Researcher: The target is an AB hydrolase-1 domain-containing protein, possibly just one domain of it, and the binder is a 72-residue minibinder.

Target sequence: MIKEMLVQISDCKLFAKLVGENNGKPTIVMDAGYGDYSKAWDSVISEISLLTDVLIYDRAGLGKSESSSNPRTSSEMIKELNELLNASKIKPPYILVGHSFGGVNTRLYATEYHNEVCGLILVDSTPEDYRERFLPTMPKEFQQAYNKQFVHEGNYDEFMESLKQLKEAKRKLNVPLIVLSAGKKAHYSKESQELWNEMQREILEISSIGEFIIAENSTHYIQNDEPEIVIKAVKRLIDNF

Starting binder: DSEQEKFIKLLRLYIAATDGDDPKEVLKEFGSLFGVDITDEDDIEDLLSQVEEFFDDNMAVVLRKIIRKFLQ

Folding the sequences together gives this model.
Amino acid sequence: MIKEMLVQISDCKLFAKLVGENNGKPTIVMDAGYGDYSKAWDSVISEISLLTDVLIYDRAGLGKSESSSNPRTSSEMIKELNELLNASKIKPPYILVGHSFGGVNTRLYATEYHNEVCGLILVDSTPEDYRERFLPTMPKEFQQAYNKQFVHEGNYDEFMESLKQLKEAKRKLNVPLIVLSAGKKAHYSKESQELWNEMQREILEISSIGEFIIAENSTHYIQNDEPEIVIKAVKRLIDNF
Amino acid sequence: DSEQEKFIKLLRLYIAATDGDDPKEVLKEFGSLFGVDITDEDDIEDLLSQVEEFFDDNMAVVLRKIIRKFLQ
């Protein structure tokens, strides 16, 4: 079953797509990378929907969603997601899946709405200390390019505020966590690739129940390059529910 | 090495694109770097798919939006 919705929340209407059937297992809620939207999950959605129902959505100002007058910070984005889930009558518990910046959002959601979340999967997610630890290891041109990217979904200050919000949200989770790390990041030096995988592994510290997997043949887009790894991670959490 | 040199050139083209340099020339240089002659929308999509591998999603999204804006 596929159900497309344009859902009114407090400030705007958000596009959402519910795929699969409610079977008493947790609903999978997927959050895309910065400036990306629901189509980011096209390579995995059909197979995941065979396991339980799946919600994908467009954050405000992206895809088919209306813009919001609220800041484009993770705190506001997770409030909007919570409103969307409530207005759509999609009941907890949820397994959250976050790609890249969507990992910042889903981690913050799992902290702030912990009673609603029963599992978390992070797909090559942005670590909160990226700028301090990782960015300096990259070429000067990469650092310049990185600083020019904050023009689509939100601005530089909003992005930095989101990372700060995650860093300051200091609550250890008691839900299963799977961290997927891209093992074949294009043009990382050996040292940068190793640091990236180390920083990804360190994210396991947010949960008492964690598993770390390197997607050996994937770039940043694990869900596209090796979709079976994402699908198996979801299946593992559903099977252990 | 030669893969690192290609990466640096790609980053400079990304910076040029975000600075608003001539979009036709920037796109032509991207095509040249990946061995793609750009004649239609399919060629551009092929280029974008190859270029996106070099960037994290945030930078790739920005580049895709810039290039598609020039096609409209």
């Amino acid at each position: 079953m596929i159900k497309e919705m344009l859902v009114q929340i407090s400030d705007c209407k958000l596009f959402a797509k519910l795929v699969g059937e409610n079977n008493g297992k947790p609903t999978i809620v997927m959050d895309a990378g910065y400036g990306d939207y629901s189509k980011a999950w096209d390579s995995v959605i059909s197979e995941i929907s065979l396991l339980t129902d799946v919600l994908i959505y467009d954050r405000a100002g992206l895809g088919k969603s209306e813009s919001s007058s609220n800041p484009r910070t993770s705190s506001e984005m997770i409030k909007e997601l919570n409103e969307l889930l409530n207005a759509s009558k999609i009941k907890p518990p949820y397994i959250l899946v976050g790609h890249s910046f969507g990992g910042v959002n889903t981690r913050l959601y799992a902290t702030e709405y912990h009673n609603e979340v029963c599992g978390l999967i992070l797909v090559d997610s942005t670590p909160e200390d990226y700028r301090e630890r990782f960015l300096p290891t990259m070429p000067k041109e990469f650092q310049q390019a990185y600083n020019k990217q904050f023009v689509h979904e939100g601005n530089y200050d909003e992005f930095m505020e989101s990372l700060k919000q995650l860093k300051e949200a200091k609550r250890k989770l008691n839900v299963p966590l799977i961290v997927l790390s891209a093992g074949k990041k294009a043009h990382y030096s050996k040292e940068s690739q190793e640091l990236w995988n180390e920083m990804q592994r360190e994210i396991l510290e947010i949960s008492s129940i964690g598993e770390f997997i390197i997607a050996e043949n994937s770039t940043h887009y694990i869900q596209n390059d090796e979709p079976e790894i994402v699908i198996k991670a979801v299946k593992r959490l559903i099977d252990n529910f | 090495d030669s893969e690192q040199e290609k990466f640096i050139k790609l980053l400079r083209l990304y910076i040029a694109a975000t600075d608003g340099d001539d979009p036709k020339e920037v796109l032509k240089e991207f095509g040249s770097l990946f061995g793609v002659d750009i004649t239609d929308e399919d060629d551009i999509e092929d280029l974008l798919s190859q270029v996106e591998e070099f960037f994290d999603d945030n930078m790739a999204v920005v580049l895709r939006k810039i290039i598609r804006k020039f096609l409209q």

Where does the binder sit?

Modeller: Its helix 1 lies along the target's helix around Glu141 to Lys148, while its helix 4 reaches target loops carrying Tyr34, His152 and Tyr221. The structures are modelled, so every binding effect here is a prediction, not a measurement.

Researcher: Take Ile8→Leu + Asp56→Thr. Ile8, in helix 1, rests on the target's Pro139 and Glu141; loop residue Asp56 forms a salt bridge with its Lys185. Would this candidate outcompete the starting design?

Modeller: No, it is predicted to lose. Leu8 keeps the same partners, while Thr56 trades the salt bridge for a hydrogen bond to the target's Gln149. Losing the charge pair may be the cost, though neither substitution is isolated.

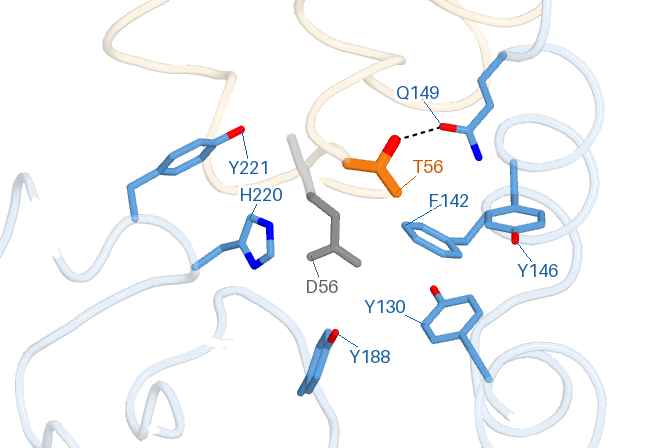
Asp56→Thr near the target's Phe142, Gln149 and Tyr188, with the old side chain gray, the new one orange and target residues blue. Each close-up shows one of several predicted models, with close polar atoms joined by dashes; the discussion ignores those that don't recur across predictions.

Researcher: In helix 1, Phe7 nestles against the target's Met138, Pro139, Phe142 and His187, and Tyr14 against its Ala145. How would you categorise Phe7→Leu + Tyr14→Lys?

Modeller: Strongly affinity-reducing, by prediction. No reliable binding arrangement emerges, so the new contacts are unknown. Removing both rings plausibly strips away too much nonpolar surface.

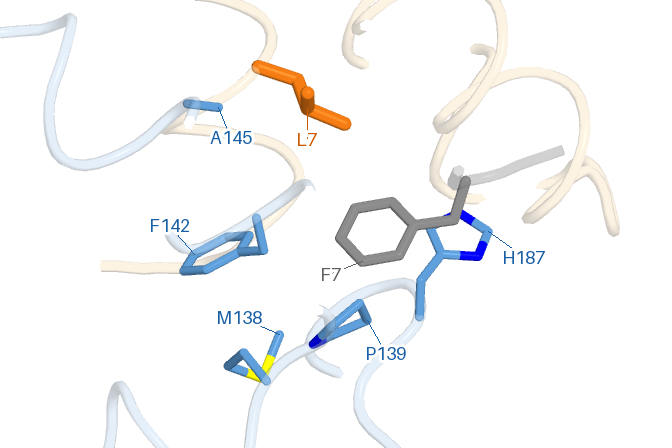
Phe7→Leu, overlaid on the earlier pose, beside the target's Met138, Pro139, Phe142 and His187.

Researcher: Glu53, in helix 3, grazes the target's Ala186 and Thr219; Lys65, in helix 4, leans on its His152. Is Glu53→Ala + Lys65→Glu a better, worse or equivalent binder?

Modeller: A better binder in the prediction, and it becomes the working design. Both positions keep their partners, so their contacts don't explain the gain. Nearby, the binder's Asp56 picks up the target's Phe142 and Tyr188, and Asp57 exchanges some partners.

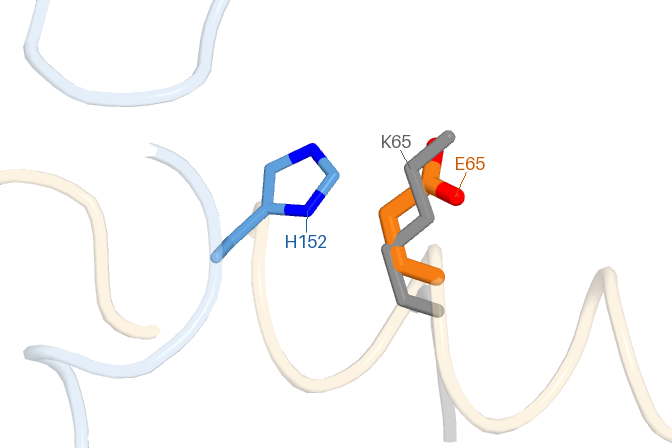
Lys65→Glu beside the target's His152.

Researcher: Thr18, in helix 1, touches the target's Lys148, and Val62, in helix 4, its Gln149 and Val151. Is binding lost with Thr18→Trp + Val62→Thr?

Modeller: Yes, predicted binding declines. Trp18 adds contact with the target's Val151, but Thr62 leaves that residue and hydrogen-bonds to the Gln149 backbone. The binder's Asn58 also loses a backbone hydrogen bond with Gln149. A hydroxyl may suit this nonpolar spot poorly, though the bulky tryptophan could also contribute.

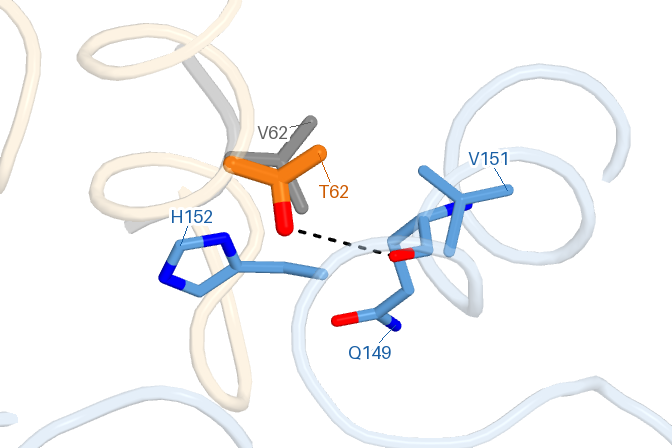
Val62→Thr with the target's Gln149, Val151 and His152.

Researcher: Now Ile8→Leu + Val62→Phe. Here Ile8 contacts the target's Glu141, and Val62 still meets Gln149 and Val151. Does binding go up, down or stay flat?

Modeller: Sharply down, as modelled. Leu8 only brushes the target, and Phe62 keeps Val151 but loses Gln149, as does the backbone bond involving the binder's Asn58. Valine's compact, nonpolar shape may fit best, but Leu8 shares the suspicion.

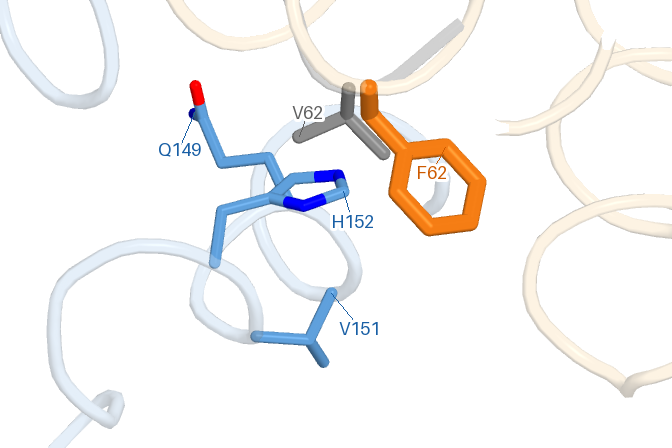
Val62→Phe with the target's Gln149, Val151 and His152.

Researcher: Ala53 skims the target's Ala186 and Thr219. Asp56 now hydrogen-bonds to its Tyr130 and Tyr188, touches Phe142 and pairs with Lys185. Is Ala53→Val + Asp56→Ile likely to gain or lose affinity?

Modeller: Likely to lose a great deal. The binder shifts, and neither new side chain holds a steady contact. Isoleucine cannot replace aspartate's polar bonds, which may have helped position this loop.

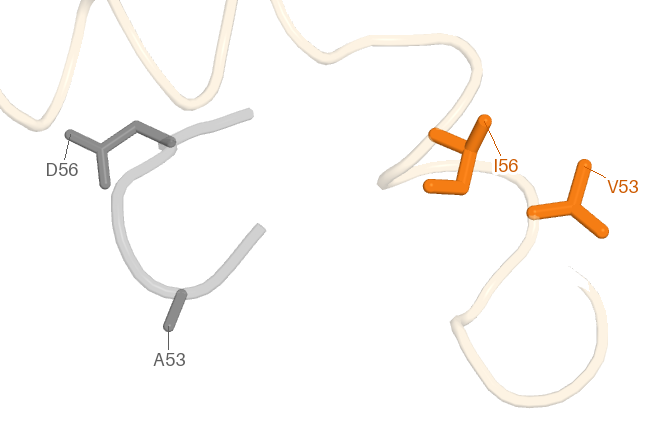
Asp56→Ile + Ala53→Val, with the old binder overlaid on the new pose and no target residue near enough to draw.

Researcher: In helix 4, Val61 sits against the target's Gly35 and Asp36, and Glu65 against its His152. Would Val61→Ser + Glu65→Ser outcompete the working design?

Modeller: No, it would plausibly lose. Both serines make only glancing contact, probably because they are too short to fill the space against these target loops.

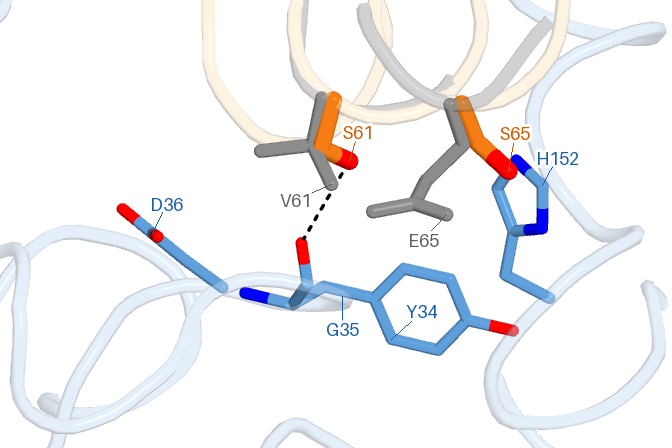
Val61→Ser + Glu65→Ser facing the target's Gly35, Asp36 and His152.

Researcher: Tyr14 covers the target's Ala145, and Glu52, in helix 3, lies against its Tyr221. Which category fits Tyr14→Leu + Glu52→Pro?

Modeller: Affinity-reducing, by a large predicted margin. Leu14 still reaches Ala145, but Pro52 has no lasting contact. Proline lacks a backbone amide hydrogen and may distort the helix; the missing ring at 14 could matter too.

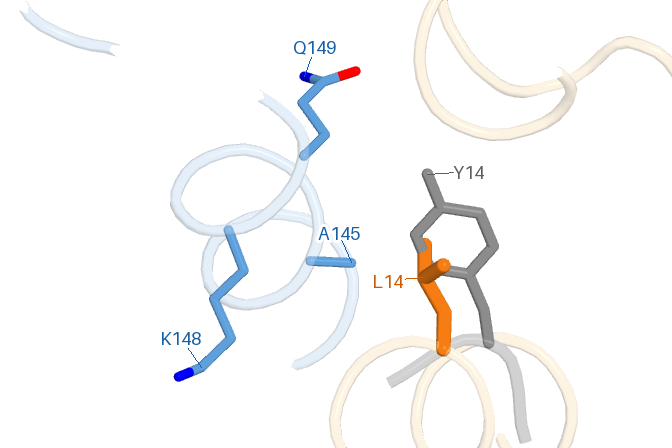
Tyr14→Leu near the target's Ala145, Lys148 and Gln149.

Researcher: Phe7 meets the target's Pro139, Phe142 and His187. Asp57, in helix 4, hydrogen-bonds to its Ser100, Thr126 and Tyr146, with backbone bonds involving His220 and Tyr221. Is Phe7→Gln + Asp57→Asn better, worse or equivalent?

Modeller: A worse binder, computationally. Gln7 keeps the target's His187 and bonds to the Ala186 backbone, but leaves Pro139 and Phe142. Asn57 retains only faint contacts. Either the lost nonpolar packing or the lost hydrogen bonds could account for it.

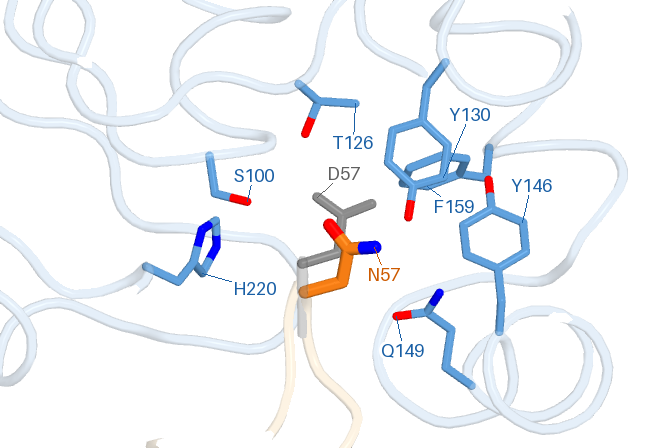
Asp57→Asn among the target's Ser100, Thr126, Tyr146 and His220.

Researcher: Asp57 holds that same network, and Ala60, also in helix 4, just reaches the target's Tyr221. Is binding lost with Asp57→Pro + Ala60→Leu?

Modeller: No, a large gain is predicted, and this becomes the working design. Pro57 gives up the network and rests on the target's Asp36 and Tyr221, while Leu60 remains peripheral. New backbone hydrogen bonds link the binder's Phe55 to Tyr221 and its Asn58 to Tyr34. Proline may stiffen the start of the helix and avoid the cost of burying a charge, though Leu60 could help too.

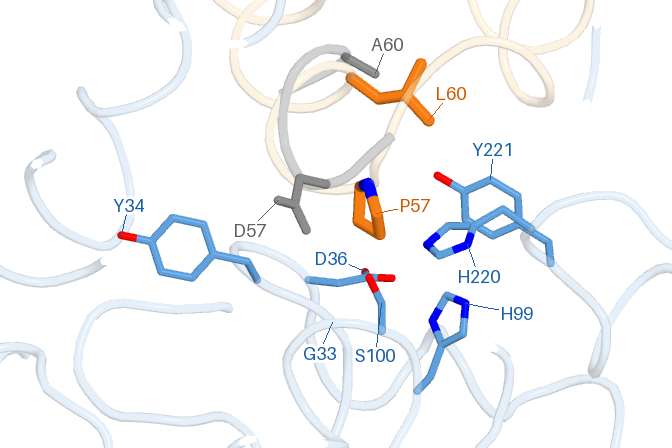
Asp57→Pro + Ala60→Leu, with the old binder overlaid on the new pose, near the target's Tyr34, Asp36 and Tyr221.

Researcher: In helix 1, Gln4 lightly touches the target's Pro139 and His187, and Leu11 presses on its Glu141 and Phe142. Up, down or flat for Gln4→Arg + Leu11→Ser?

Modeller: Up, in the model, so both substitutions join the working design. Arg4 hardly engages, and Ser11 keeps leucine's partners. The binder's Phe7 regains the target's Met138 and Pro139, and Glu3 reaches Ala186. A smaller residue at 11 may let the helix settle closer.

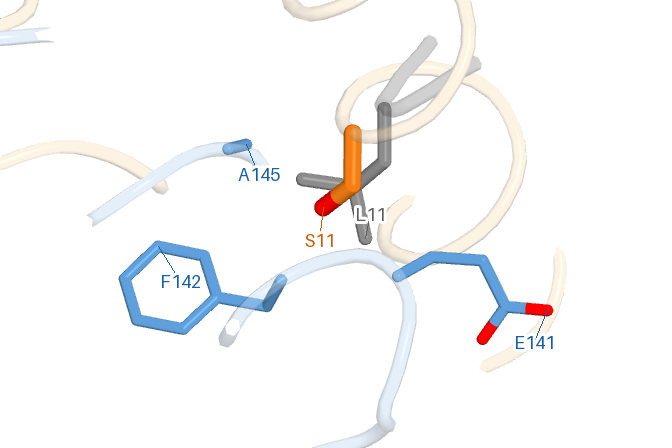
Leu11→Ser beside the target's Glu141, Phe142 and Ala145.

Researcher: Ser11 now contacts the target's Glu141 and Phe142, and Pro57 its Asp36 and Tyr221. Should Ser11→Trp + Pro57→Leu gain or lose affinity?

Modeller: It is expected to lose heavily. Trp11 spreads onto the target's Pro139 and His187, and Leu57 reaches Tyr130 and Tyr146, but the binder shifts. Its Phe7 leaves Met138 and Pro139, and its Glu52 approaches the target's similarly charged Asp225. The extra bulk seems to displace useful contacts.

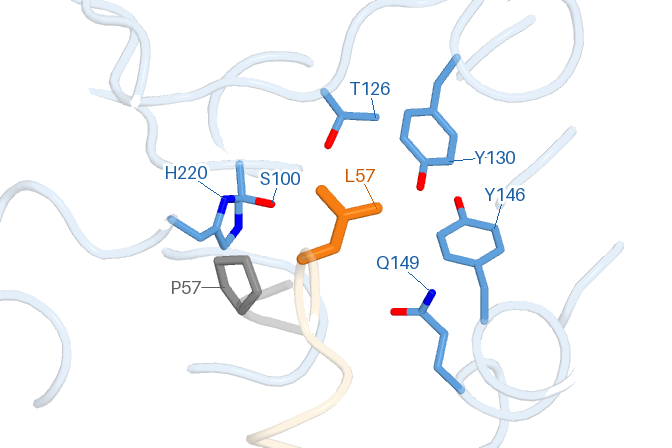
Pro57→Leu, with the old binder overlaid on the new pose, near the target's Tyr130, Tyr146 and His220.

Researcher: Consider Ser11→Leu + Ile15→Val. Ser11 has the same partners, and Ile15, a turn along, lies on the target's Glu141, Gln144 and Ala145. Would it beat the working design?

Modeller: No, it is predicted to fall behind. Val15 trades the target's Glu141 for Lys148. Leu11 keeps its partners, but the contacts that the binder's Glu3 and Phe7 gained alongside serine disappear. That supports a small residue at 11, although Val15 may contribute.

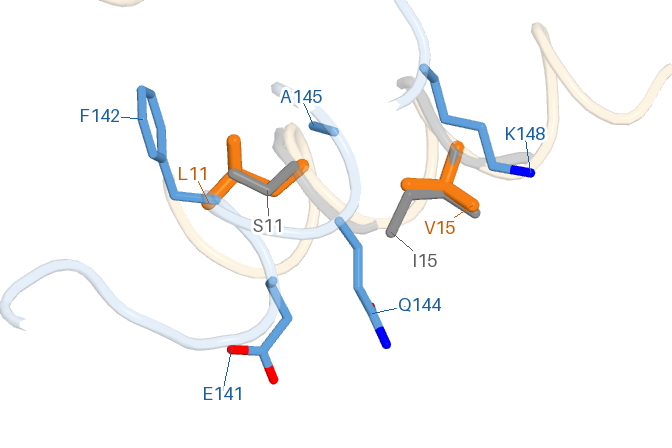
Ile15→Val + Ser11→Leu along the target's Glu141, Phe142, Gln144, Ala145 and Lys148.

Researcher: Tyr14 rests on the target's Ala145, and Phe54, in helix 3, on its His187. How would you classify Tyr14→Phe + Phe54→Tyr?

Modeller: Affinity-neutral, by prediction, so the working design stands. Phe14 adds the target's Lys148 and Gln149, and Tyr54 keeps His187, while the binder's Asn58 and Val62 each lose a contact. Both rings survive, and the hydroxyls seem to matter little.

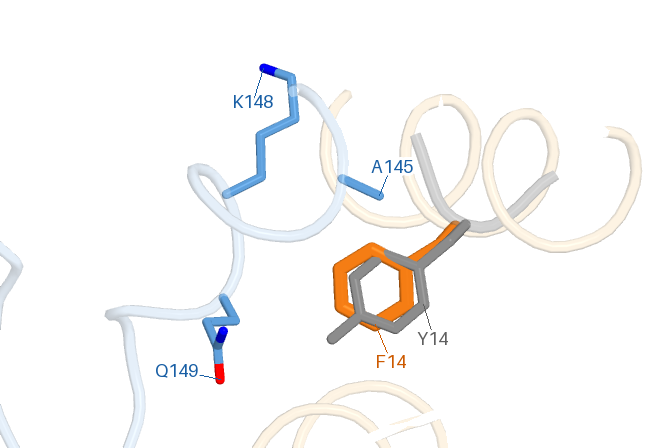
Tyr14→Phe against the target's Ala145, Lys148 and Gln149.

Researcher: And Tyr14→Phe + Val36→Ile? Tyr14 is still on the target's Ala145, while the binder's Val36 is in a loop with no steady target contact. Better, worse or equivalent?

Modeller: Roughly equivalent in the prediction, and neither is kept. Ile36 stays off the interface, and Phe14 makes the same exchange of contacts. This is cleaner evidence that the hydroxyl at 14 is dispensable.

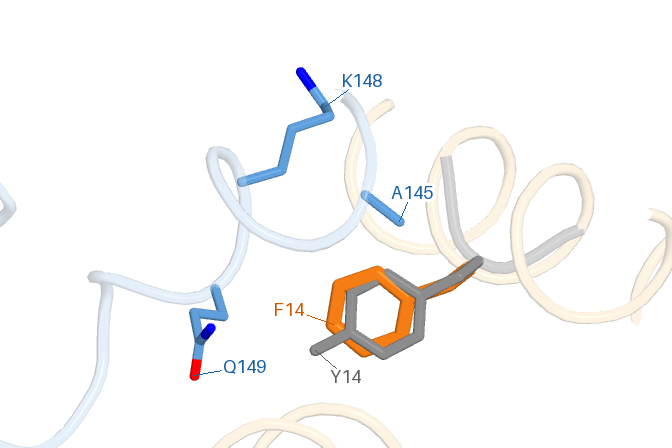
Tyr14→Phe beside the target's Ala145, Lys148 and Gln149.

Researcher: Thr18 touches the target's Lys148, and Glu45, in helix 3, has no stable partner there. Is binding lost with Thr18→Val + Glu45→Asp?

Modeller: No, predicted binding is about preserved, and the working design stays. Val18, shaped much like threonine, keeps the Lys148 contact, and Asp45 remains unengaged. Shape probably counts more than polarity at 18.

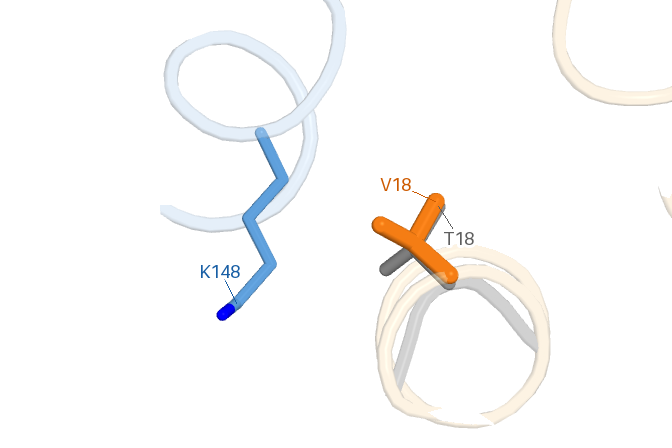
Thr18→Val beside the target's Lys148.

Researcher: Which design comes out best overall?

Modeller: The one carrying Gln4→Arg + Leu11→Ser + Glu53→Ala + Asp57→Pro + Ala60→Leu + Lys65→Glu. It has a confidently modelled interface and is predicted to bind far better than the start.

Final binder: DSEREKFIKLSRLYIAATDGDDPKEVLKEFGSLFGVDITDEDDIEDLLSQVEAFFDPNMLVVLREIIRKFLQ

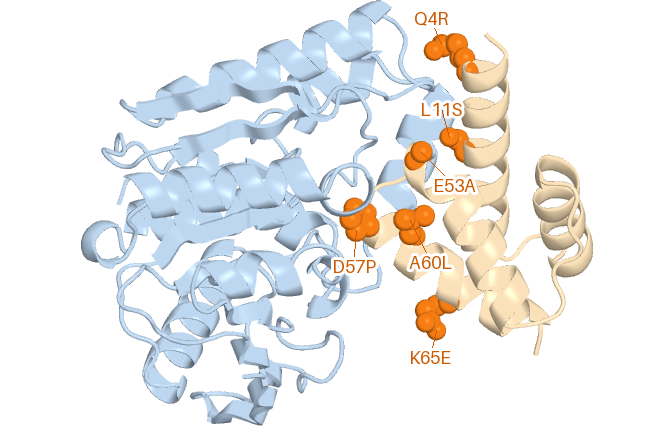
The final complex, with the target pale blue, the binder pale orange and side chains that differ from the start as orange spheres.

Researcher: So what does this target want from a binder?

Modeller: Substitutions come in pairs, so single preferences are inferences. On helix 1, the predictions favor an aromatic Phe7 against the target's Met138, Pro139, Phe142 and His187, a small residue at 11, and either tyrosine or phenylalanine at 14 over Ala145. Isoleucines at 8 and 15 provide packing, while Arg12 and Asp19 form salt bridges with the target's Glu141 and Lys148.

Around the start of helix 4, they favor proline at 57, accompanied by Leu60, with backbone bonds to the target's Tyr34 and Tyr221 on either side of it. The binder's Asn58 hydrogen-bonds to the target's Gln149, Met59 packs against Phe142 and Tyr146, and compact valines at 61 and 62 meet His152 and Val151.

They disfavor losing the rings at 7 and 14, bulk at 11 or 62, leucine at 57, proline at 52, serines at 61 and 65, and replacing Asp56 with threonine or isoleucine.